# Designing a minibinder against a peroxiredoxin

The target was a thioredoxin-dependent peroxiredoxin from Acidimicrobiia, possibly one domain of the full protein.

Target sequence: MLDVGERAPDFTLLDQQGKNQSLGDQLTLLYWYPKADTPGCVAQAQGLRDHIEVFDGFGCRVLGASFDPVEDLRAFADKYDLGFPLLSDLDRKVGVAYGVAGEDGTAAYANRIAYLISPQRQILATYVVDNPEMFAERVLDDLEEGLVDG

Starting binder, 93 residues: SEEEDKEKLRETLKALEKIDPENPENRKEFKELLREAKRFFRKHPEYREKIERLRLPIRYFIANGKFPPSLDSSEKVKEFFKDLLEVLKEVLQ

Predicted structure:
Amino acid sequence: MLDVGERAPDFTLLDQQGKNQSLGDQLTLLYWYPKADTPGCVAQAQGLRDHIEVFDGFGCRVLGASFDPVEDLRAFADKYDLGFPLLSDLDRKVGVAYGVAGEDGTAAYANRIAYLISPQRQILATYVVDNPEMFAERVLDDLEEGLVDG
Amino acid sequence: SEEEDKEKLRETLKALEKIDPENPENRKEFKELLREAKRFFRKHPEYREKIERLRLPIRYFIANGKFPPSLDSSEKVKEFFKDLLEVLKEVLQ
Repeated sequence: MLDVGERAPDFTLLDQQGKNQSLGDQLTLLYWYPKADTPGCVAQAQGLRDHIEVFDGFGCRVLGASFDPVEDLRAFADKYDLGFPLLSDLDRKVGVAYGVAGEDGTAAYANRIAYLISPQRQILATYVVDNPEMFAERVLDDLEEGLVDG
Repeated sequence: SEEEDKEKLRETLKALEKIDPENPENRKEFKELLREAKRFFRKHPEYREKIERLRLPIRYFIANGKFPPSLDSSEKVKEFFKDLLEVLKEVLQ
């Protein structure tokens, strides 16, 4: 797992629409989840969906990532009306670089870990997500209190 | 302590009672007062149910400086604001 102050690894991954996505020059919430269309992952994505305009108000881009293929992410986004990019890390290399694939990088599913990433590619905050239903609100609490400058 | 936090919330309530939430000149102050009120409920989750239905509009205003599209009339904004004041008064009883 990466620490606050570390540089966020660069990546280019396909989203659910088959479009390339990379870190840009915007405050970004990158969250990892184990598997599309499972109960905790659905609850987490729905919370983010329901608050997406609040994230936009803070200038915070939301990206989800998992080891699922693009086709599964498209089905997941369509089923739950998810409007933010879901990134397919099919070969798990980006997940390993972000430390979300277990201690030795061999986990079959990504850990439920998230990062707030500055426009300058620094990790501003880390989240070990034990309550996916409340994840969006936990991040928004930090943004509201100015823990991160975006 | 909860008593100290309630004293701060009382001052927030007094300031809110003087706010016109629809006046753009009050936007900055209203945003800060909403942030102050929300800090109380963040620290004291036992009161969360009382404000639950107002939380998203509050977050939206804090983030955007305007009301969400669901509050698209003066009447709806006034009802939201009335509800907010009533919740704070209920907590402070």

The site lay on target helices and had two parts. One ran from Asp50 to Phe58 and included Glu53, Val54 and Gly57. The other held Met134 and Leu140 among the acidic Glu137, Asp141, Glu144 and Glu145. The binder faced them with its second and third helices.

All structures and outcomes here were computed, and none came from an assay. Each trial mutated the best design so far, called the template, and was compared with it.

## Trial 1: K38H and N64Y

The binder's Lys38 formed salt bridges with the target's Asp141 and Glu144, while Asn64 hydrogen-bonded to the backbone of Glu53. The pair of mutations was predicted to benefit binding and entered the template.

His38 hydrogen-bonded to Glu144. Tyr64 lay against Glu53 and Gly57 and hydrogen-bonded to both backbones, although the binder's Tyr60 and Ala63 lost some packing. Glycine leaves room for a ring to approach a helix, which may have helped, but neither mutation was tested alone.

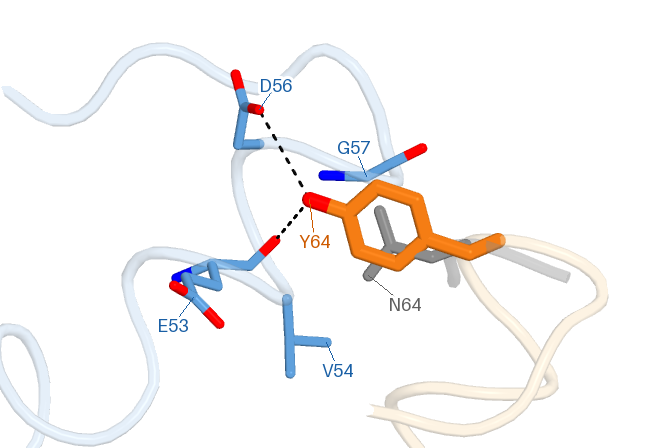
N64Y is shown near Glu53, Val54, Asp56 and Gly57, with the old side chain gray, the new one orange and target residues blue. Throughout, dashed lines are the polar contacts of just the one model drawn; the text goes by what most predictions agree on, which may be fewer bonds.

## Trial 2: N23K, Y60L and K78Q

The binder's Tyr60 now only grazed the target's Glu53 and Val54, and Asn23 and Lys78 made no lasting contact. The modelled hold on the target became tighter, and all three mutations were kept.

Leu60 packed against Glu53 and Val54, while Lys23 and Gln78 stayed off the interface. Leucine plausibly fitted this surface better than the ring had, though the other mutations could have contributed indirectly.

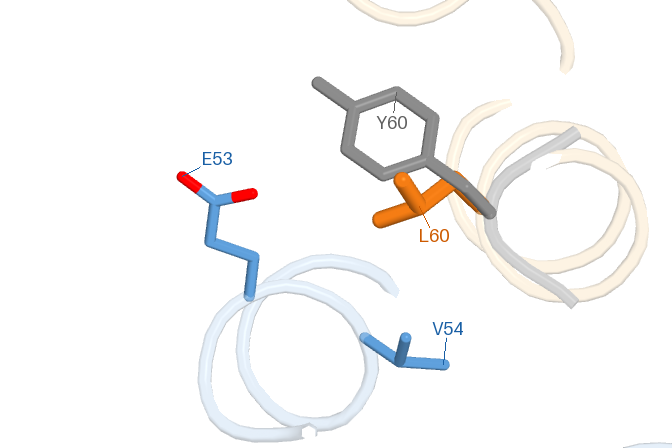
Y60L is shown beside the target's Glu53 and Val54.

## Trial 3: R59A

The binder's Arg59 rested on the target's Val54, Glu137 and Leu140 and formed salt bridges with Glu137, Asp141 and Glu144. Once alanine was in its place, predicted affinity was far lower, and the template stood.

The variant could not be placed reliably on the target. Arginine offers a long hydrocarbon stem and a charged tip, and losing both probably removed the link between the site's nonpolar and acidic surfaces.

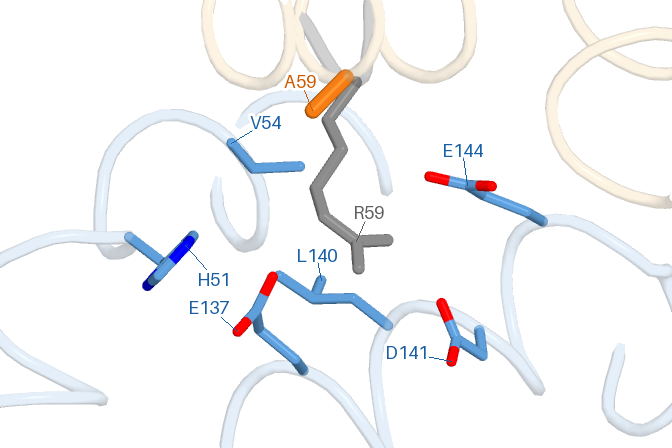
R59A is laid onto the template's pose, near the target's His51, Val54, Glu137, Leu140, Asp141 and Glu144.

## Trial 4: R39L

The binder's Arg39 packed against the target's Glu145 and formed a salt bridge with it. The model suggested that R39L greatly hindered recognition, and it was dropped.

Leu39 hardly reached Glu145. The binder's Arg42 gained salt bridges to Asp141 and Asp142, but these apparently could not compensate for a short, uncharged side chain facing a carboxylate.

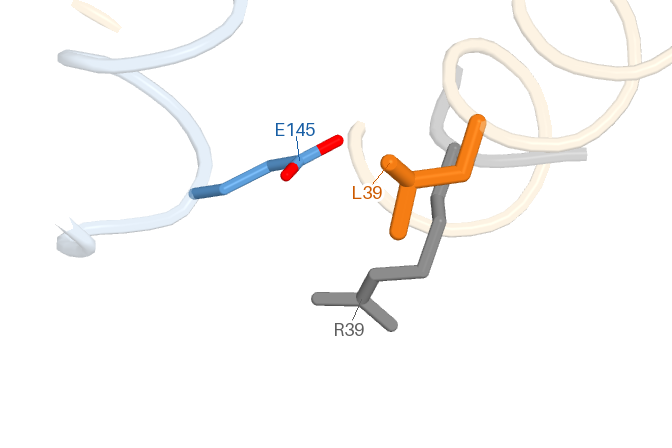
R39L is shown with the target's Glu145.

## Trial 5: R42Q, L56K and A63K

The binder's Arg42 lay against the target's Asp141 and formed a salt bridge with Glu145. Leu56 brushed Asp50, His51 and Val54, and Ala63 sat on Gly57 and Phe58. The combination was judged likely to be highly detrimental to binding and was discarded.

No dependable bound arrangement emerged. Lost charge at position 42 and crowding at position 63 were both plausible causes, but could not be separated from each other or from L56K.

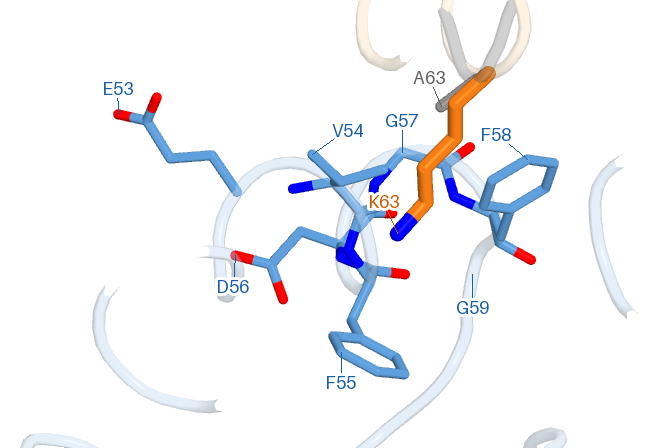
A63K is laid onto the template's pose, beside target residues Glu53 through Gly59.

## Trial 6: R39K, R42Y and L60I

The binder's Arg39 and Arg42 both paired with the target's Glu145, and Leu60 covered Glu53 and Val54. The computed hold was much looser, so the template was unchanged.

Lys39 preserved the salt bridge. Tyr42 packed against Asp141 but offered no charge, and Ile60 only skimmed Glu53 and Val54. The lost charge pair and poorer packing may each have mattered.

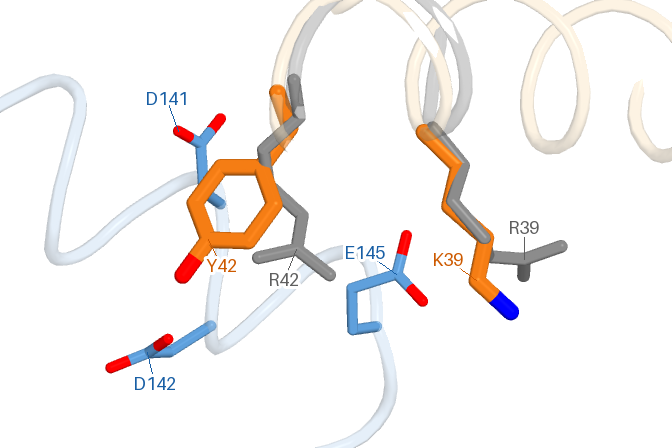
R42Y and R39K are shown with the target's Asp141, Asp142 and Glu145.

## Trial 7: S70P

Ser70 lay in a binder loop and had no persistent target contact. With proline there, predicted affinity was higher, and S70P joined the template.

Pro70 made no lasting contact either. Elsewhere, the binder's Arg42 added salt bridges to the target's Asp141 and Glu144, while Arg39 lost its packing against Glu145. Proline restricts backbone motion and may have steadied the loop, but the contacts did not establish a cause.

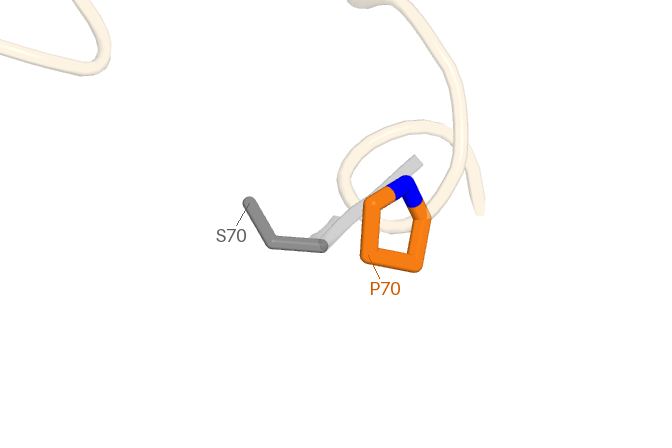
S70P is shown with no target residue close enough to draw.

## Trial 8: R42K and P69V

The binder's Arg42 now formed salt bridges with the target's Asp141, Glu144 and Glu145, and the loop residue Pro69 lightly touched Glu53. The model suggested that these mutations hindered recognition, and neither was kept.

Lys42 retained the salt bridges but stopped packing against Glu145, and Val69 had no stable contact. Arginine's broad, flat tip may have suited the acidic cluster better, or the loop may have missed its proline.

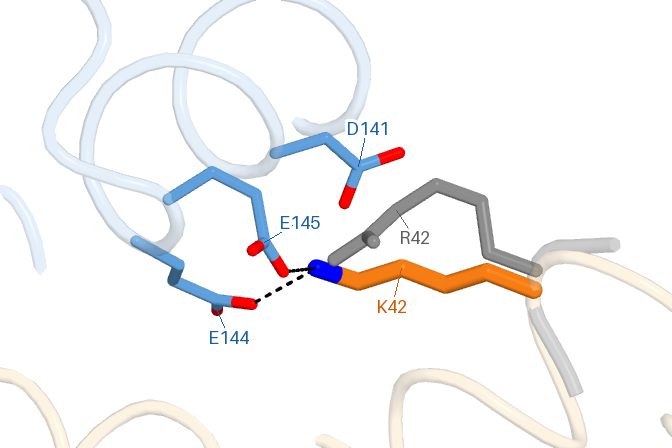
R42K is shown among the target's Asp141, Glu144 and Glu145.

## Trial 9: A63Y

The binder's Ala63 nestled against the target's Gly57 and Phe58. A63Y was expected to be strongly detrimental to binding and was set aside.

Tyr63 packed against Val54, Phe58 and Glu144 and hydrogen-bonded to Glu144. Other contacts shifted: the binder's Arg35 lost its hydrogen bond to the Glu144 backbone, and Arg39 its salt bridge to Glu145. The ring probably needed more room than was available, gaining local contacts at the expense of the wider fit.

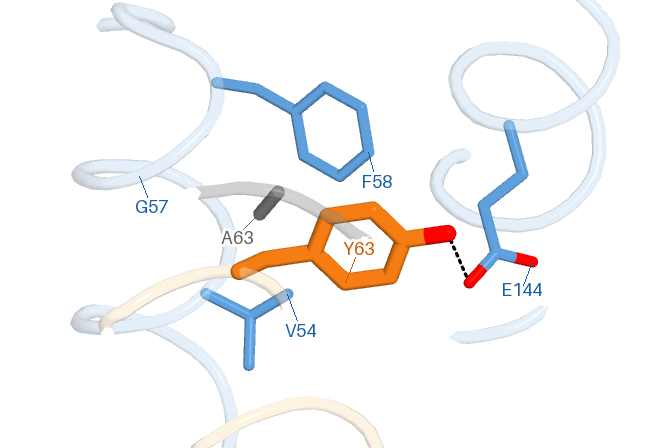
A63Y is shown with the target's Val54, Gly57, Phe58 and Glu144.

## Trial 10: I62N

The binder's Ile62 leaned on the target's Glu144. After I62N the modelled hold was looser, and isoleucine stayed.

Asn62 still packed against Glu144, so the contacts alone did not explain the decline. Asparagine offers less nonpolar surface and is less suited to helices, and either property might have counted.

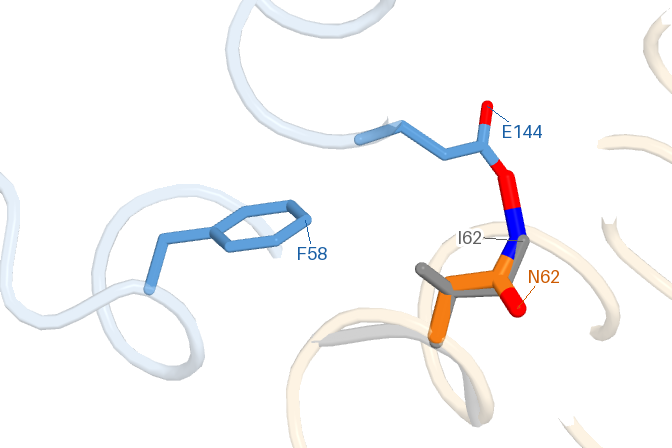
I62N is shown near the target's Phe58 and Glu144.

## Trial 11: R39M, A63D and P68N

The binder's Arg39 paired with the target's Glu145, Ala63 met Gly57 and Phe58, and Pro68 just reached Glu53. With all three replaced, predicted affinity was far lower, and the template was retained.

The binding geometry was left uncertain. Methionine could not form a salt bridge, and aspartate brought bulk and negative charge to a tight spot near an acidic surface. Both explanations agreed with earlier trials, though no mutation was isolated.

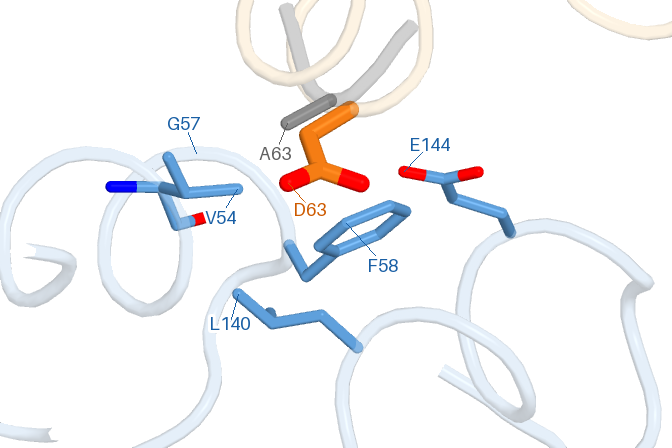
A63D is laid onto the template's pose, near the target's Val54, Gly57, Phe58, Leu140 and Glu144.

## Trial 12: R59Q

The binder's Arg59 spanned the target's Val54 and Leu140 and the carboxylates of Glu137, Asp141 and Glu144. The model suggested that glutamine severely hindered recognition, so it was not adopted.

No trustworthy complex was obtained. Glutamine can donate hydrogen bonds, but it is shorter and neutral, so polarity alone seemed insufficient.

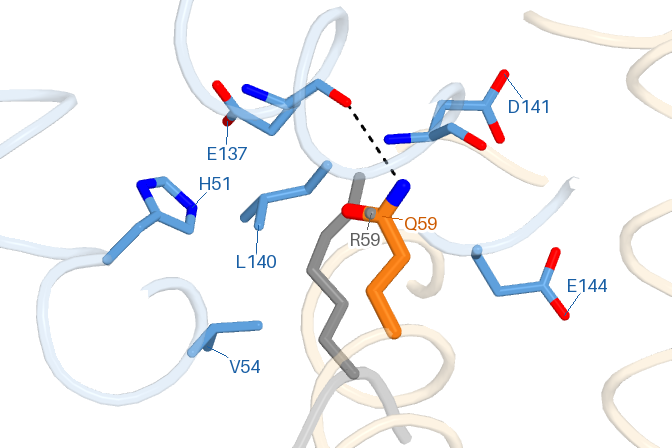
R59Q is shown with the target's His51, Val54, Glu137, Leu140, Asp141 and Glu144.

## Trial 13: R59H

The same binder arginine, with its packing and salt bridges, was changed to histidine. R59H was predicted to be very detrimental to binding, and Arg59 remained.

His59 still packed against the target's Val54 and Leu140 and hydrogen-bonded to Glu144, but formed no salt bridges. Together with alanine and glutamine, this pointed to a need for positive charge on a long side chain.

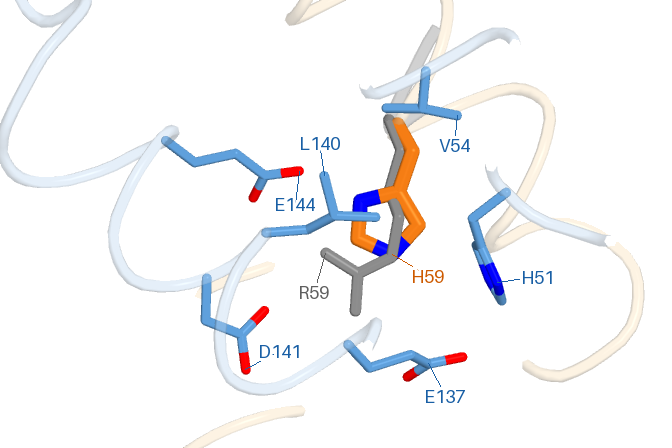
R59H is shown with the target's His51, Val54, Glu137, Leu140, Asp141 and Glu144.

## Trial 14: R35M

The binder's Arg35 hydrogen-bonded to the backbone of the target's Glu144 and lay against Glu145. With methionine, the computed hold was about the same, and the template was left as it was.

Met35 only grazed Glu144, while the binder's Arg39 regained packing against Glu145. Arg35 had formed no salt bridge, which may explain why it was replaceable.

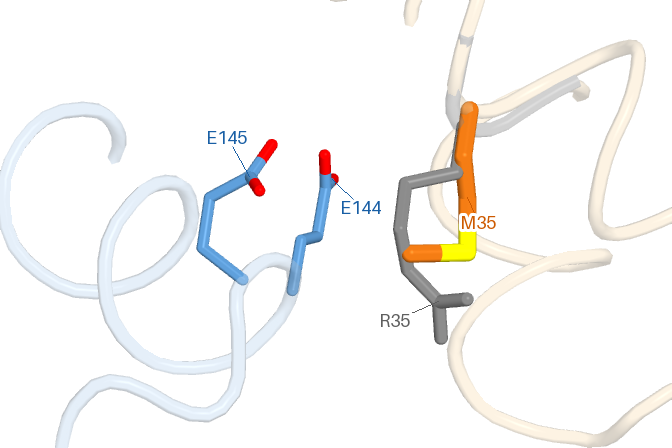
R35M is shown near the target's Glu144 and Glu145.

## Trial 15: R42N, R55E and L60M

The binder's Arg42 engaged the target's Asp141, Glu144 and Glu145, Arg55 formed a salt bridge with Glu137, and Leu60 rested on Glu53 and Val54. Once these mutations were in, predicted affinity was far lower, and they were discarded.

The model found no convincing placement. Removing one positive charge and reversing another probably weakened attraction to the acidic helix, though the share of L60M was unknown.

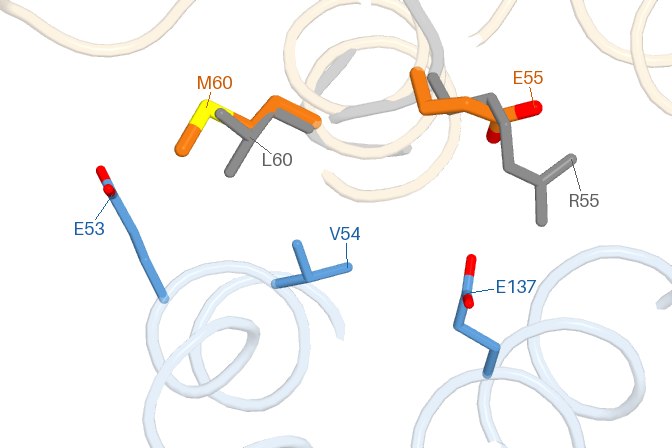
L60M and R55E are laid onto the template's pose, near the target's Glu53, Val54 and Glu137.

## The resulting design

The best design came from trial 7 and carried N23K, K38H, Y60L, N64Y, S70P and K78Q. Its predicted binding was far better than that of the start, and its interface was modelled with confidence.

Final sequence: SEEEDKEKLRETLKALEKIDPEKPENRKEFKELLREAHRFFRKHPEYREKIERLRLPIRLFIAYGKFPPPLDSSEKVQEFFKDLLEVLKEVLQ

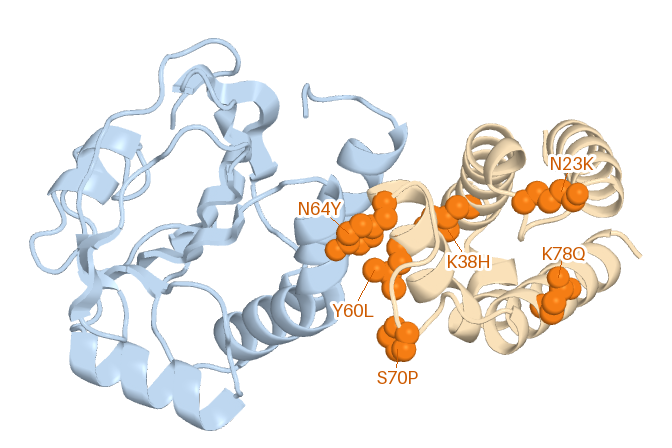
The whole final complex is shown with the target pale blue, the binder pale orange and side chains that differ from the start as orange spheres.

## What this target wants from a binder

The predictions favored long, positive side chains facing the target's Glu137, Asp141, Glu144 and Glu145. The evidence was clearest for binder Arg59, which also covered Val54 and Leu140, and for Arg39 opposite Glu145. Arg42 and Arg55 looked useful but were only changed in combinations. Arg48, never mutated, also reached Glu137 and Met134 in the final model, while Arg35 was replaceable.

Elsewhere, the predictions favored a close fit: small Ala63 against the target's Gly57 and Phe58, and nonpolar Ile62 against Glu144. Leu60 on Glu53 and Val54, Tyr64 over Gly57, and His38 beside Glu144 each arrived in a favorable combination, and Pro70 helped from outside the interface.

The changes to avoid, according to the predictions, were removing the charge at binder positions 39 or 59, probably also at 42, making position 62 small and polar, and enlarging position 63.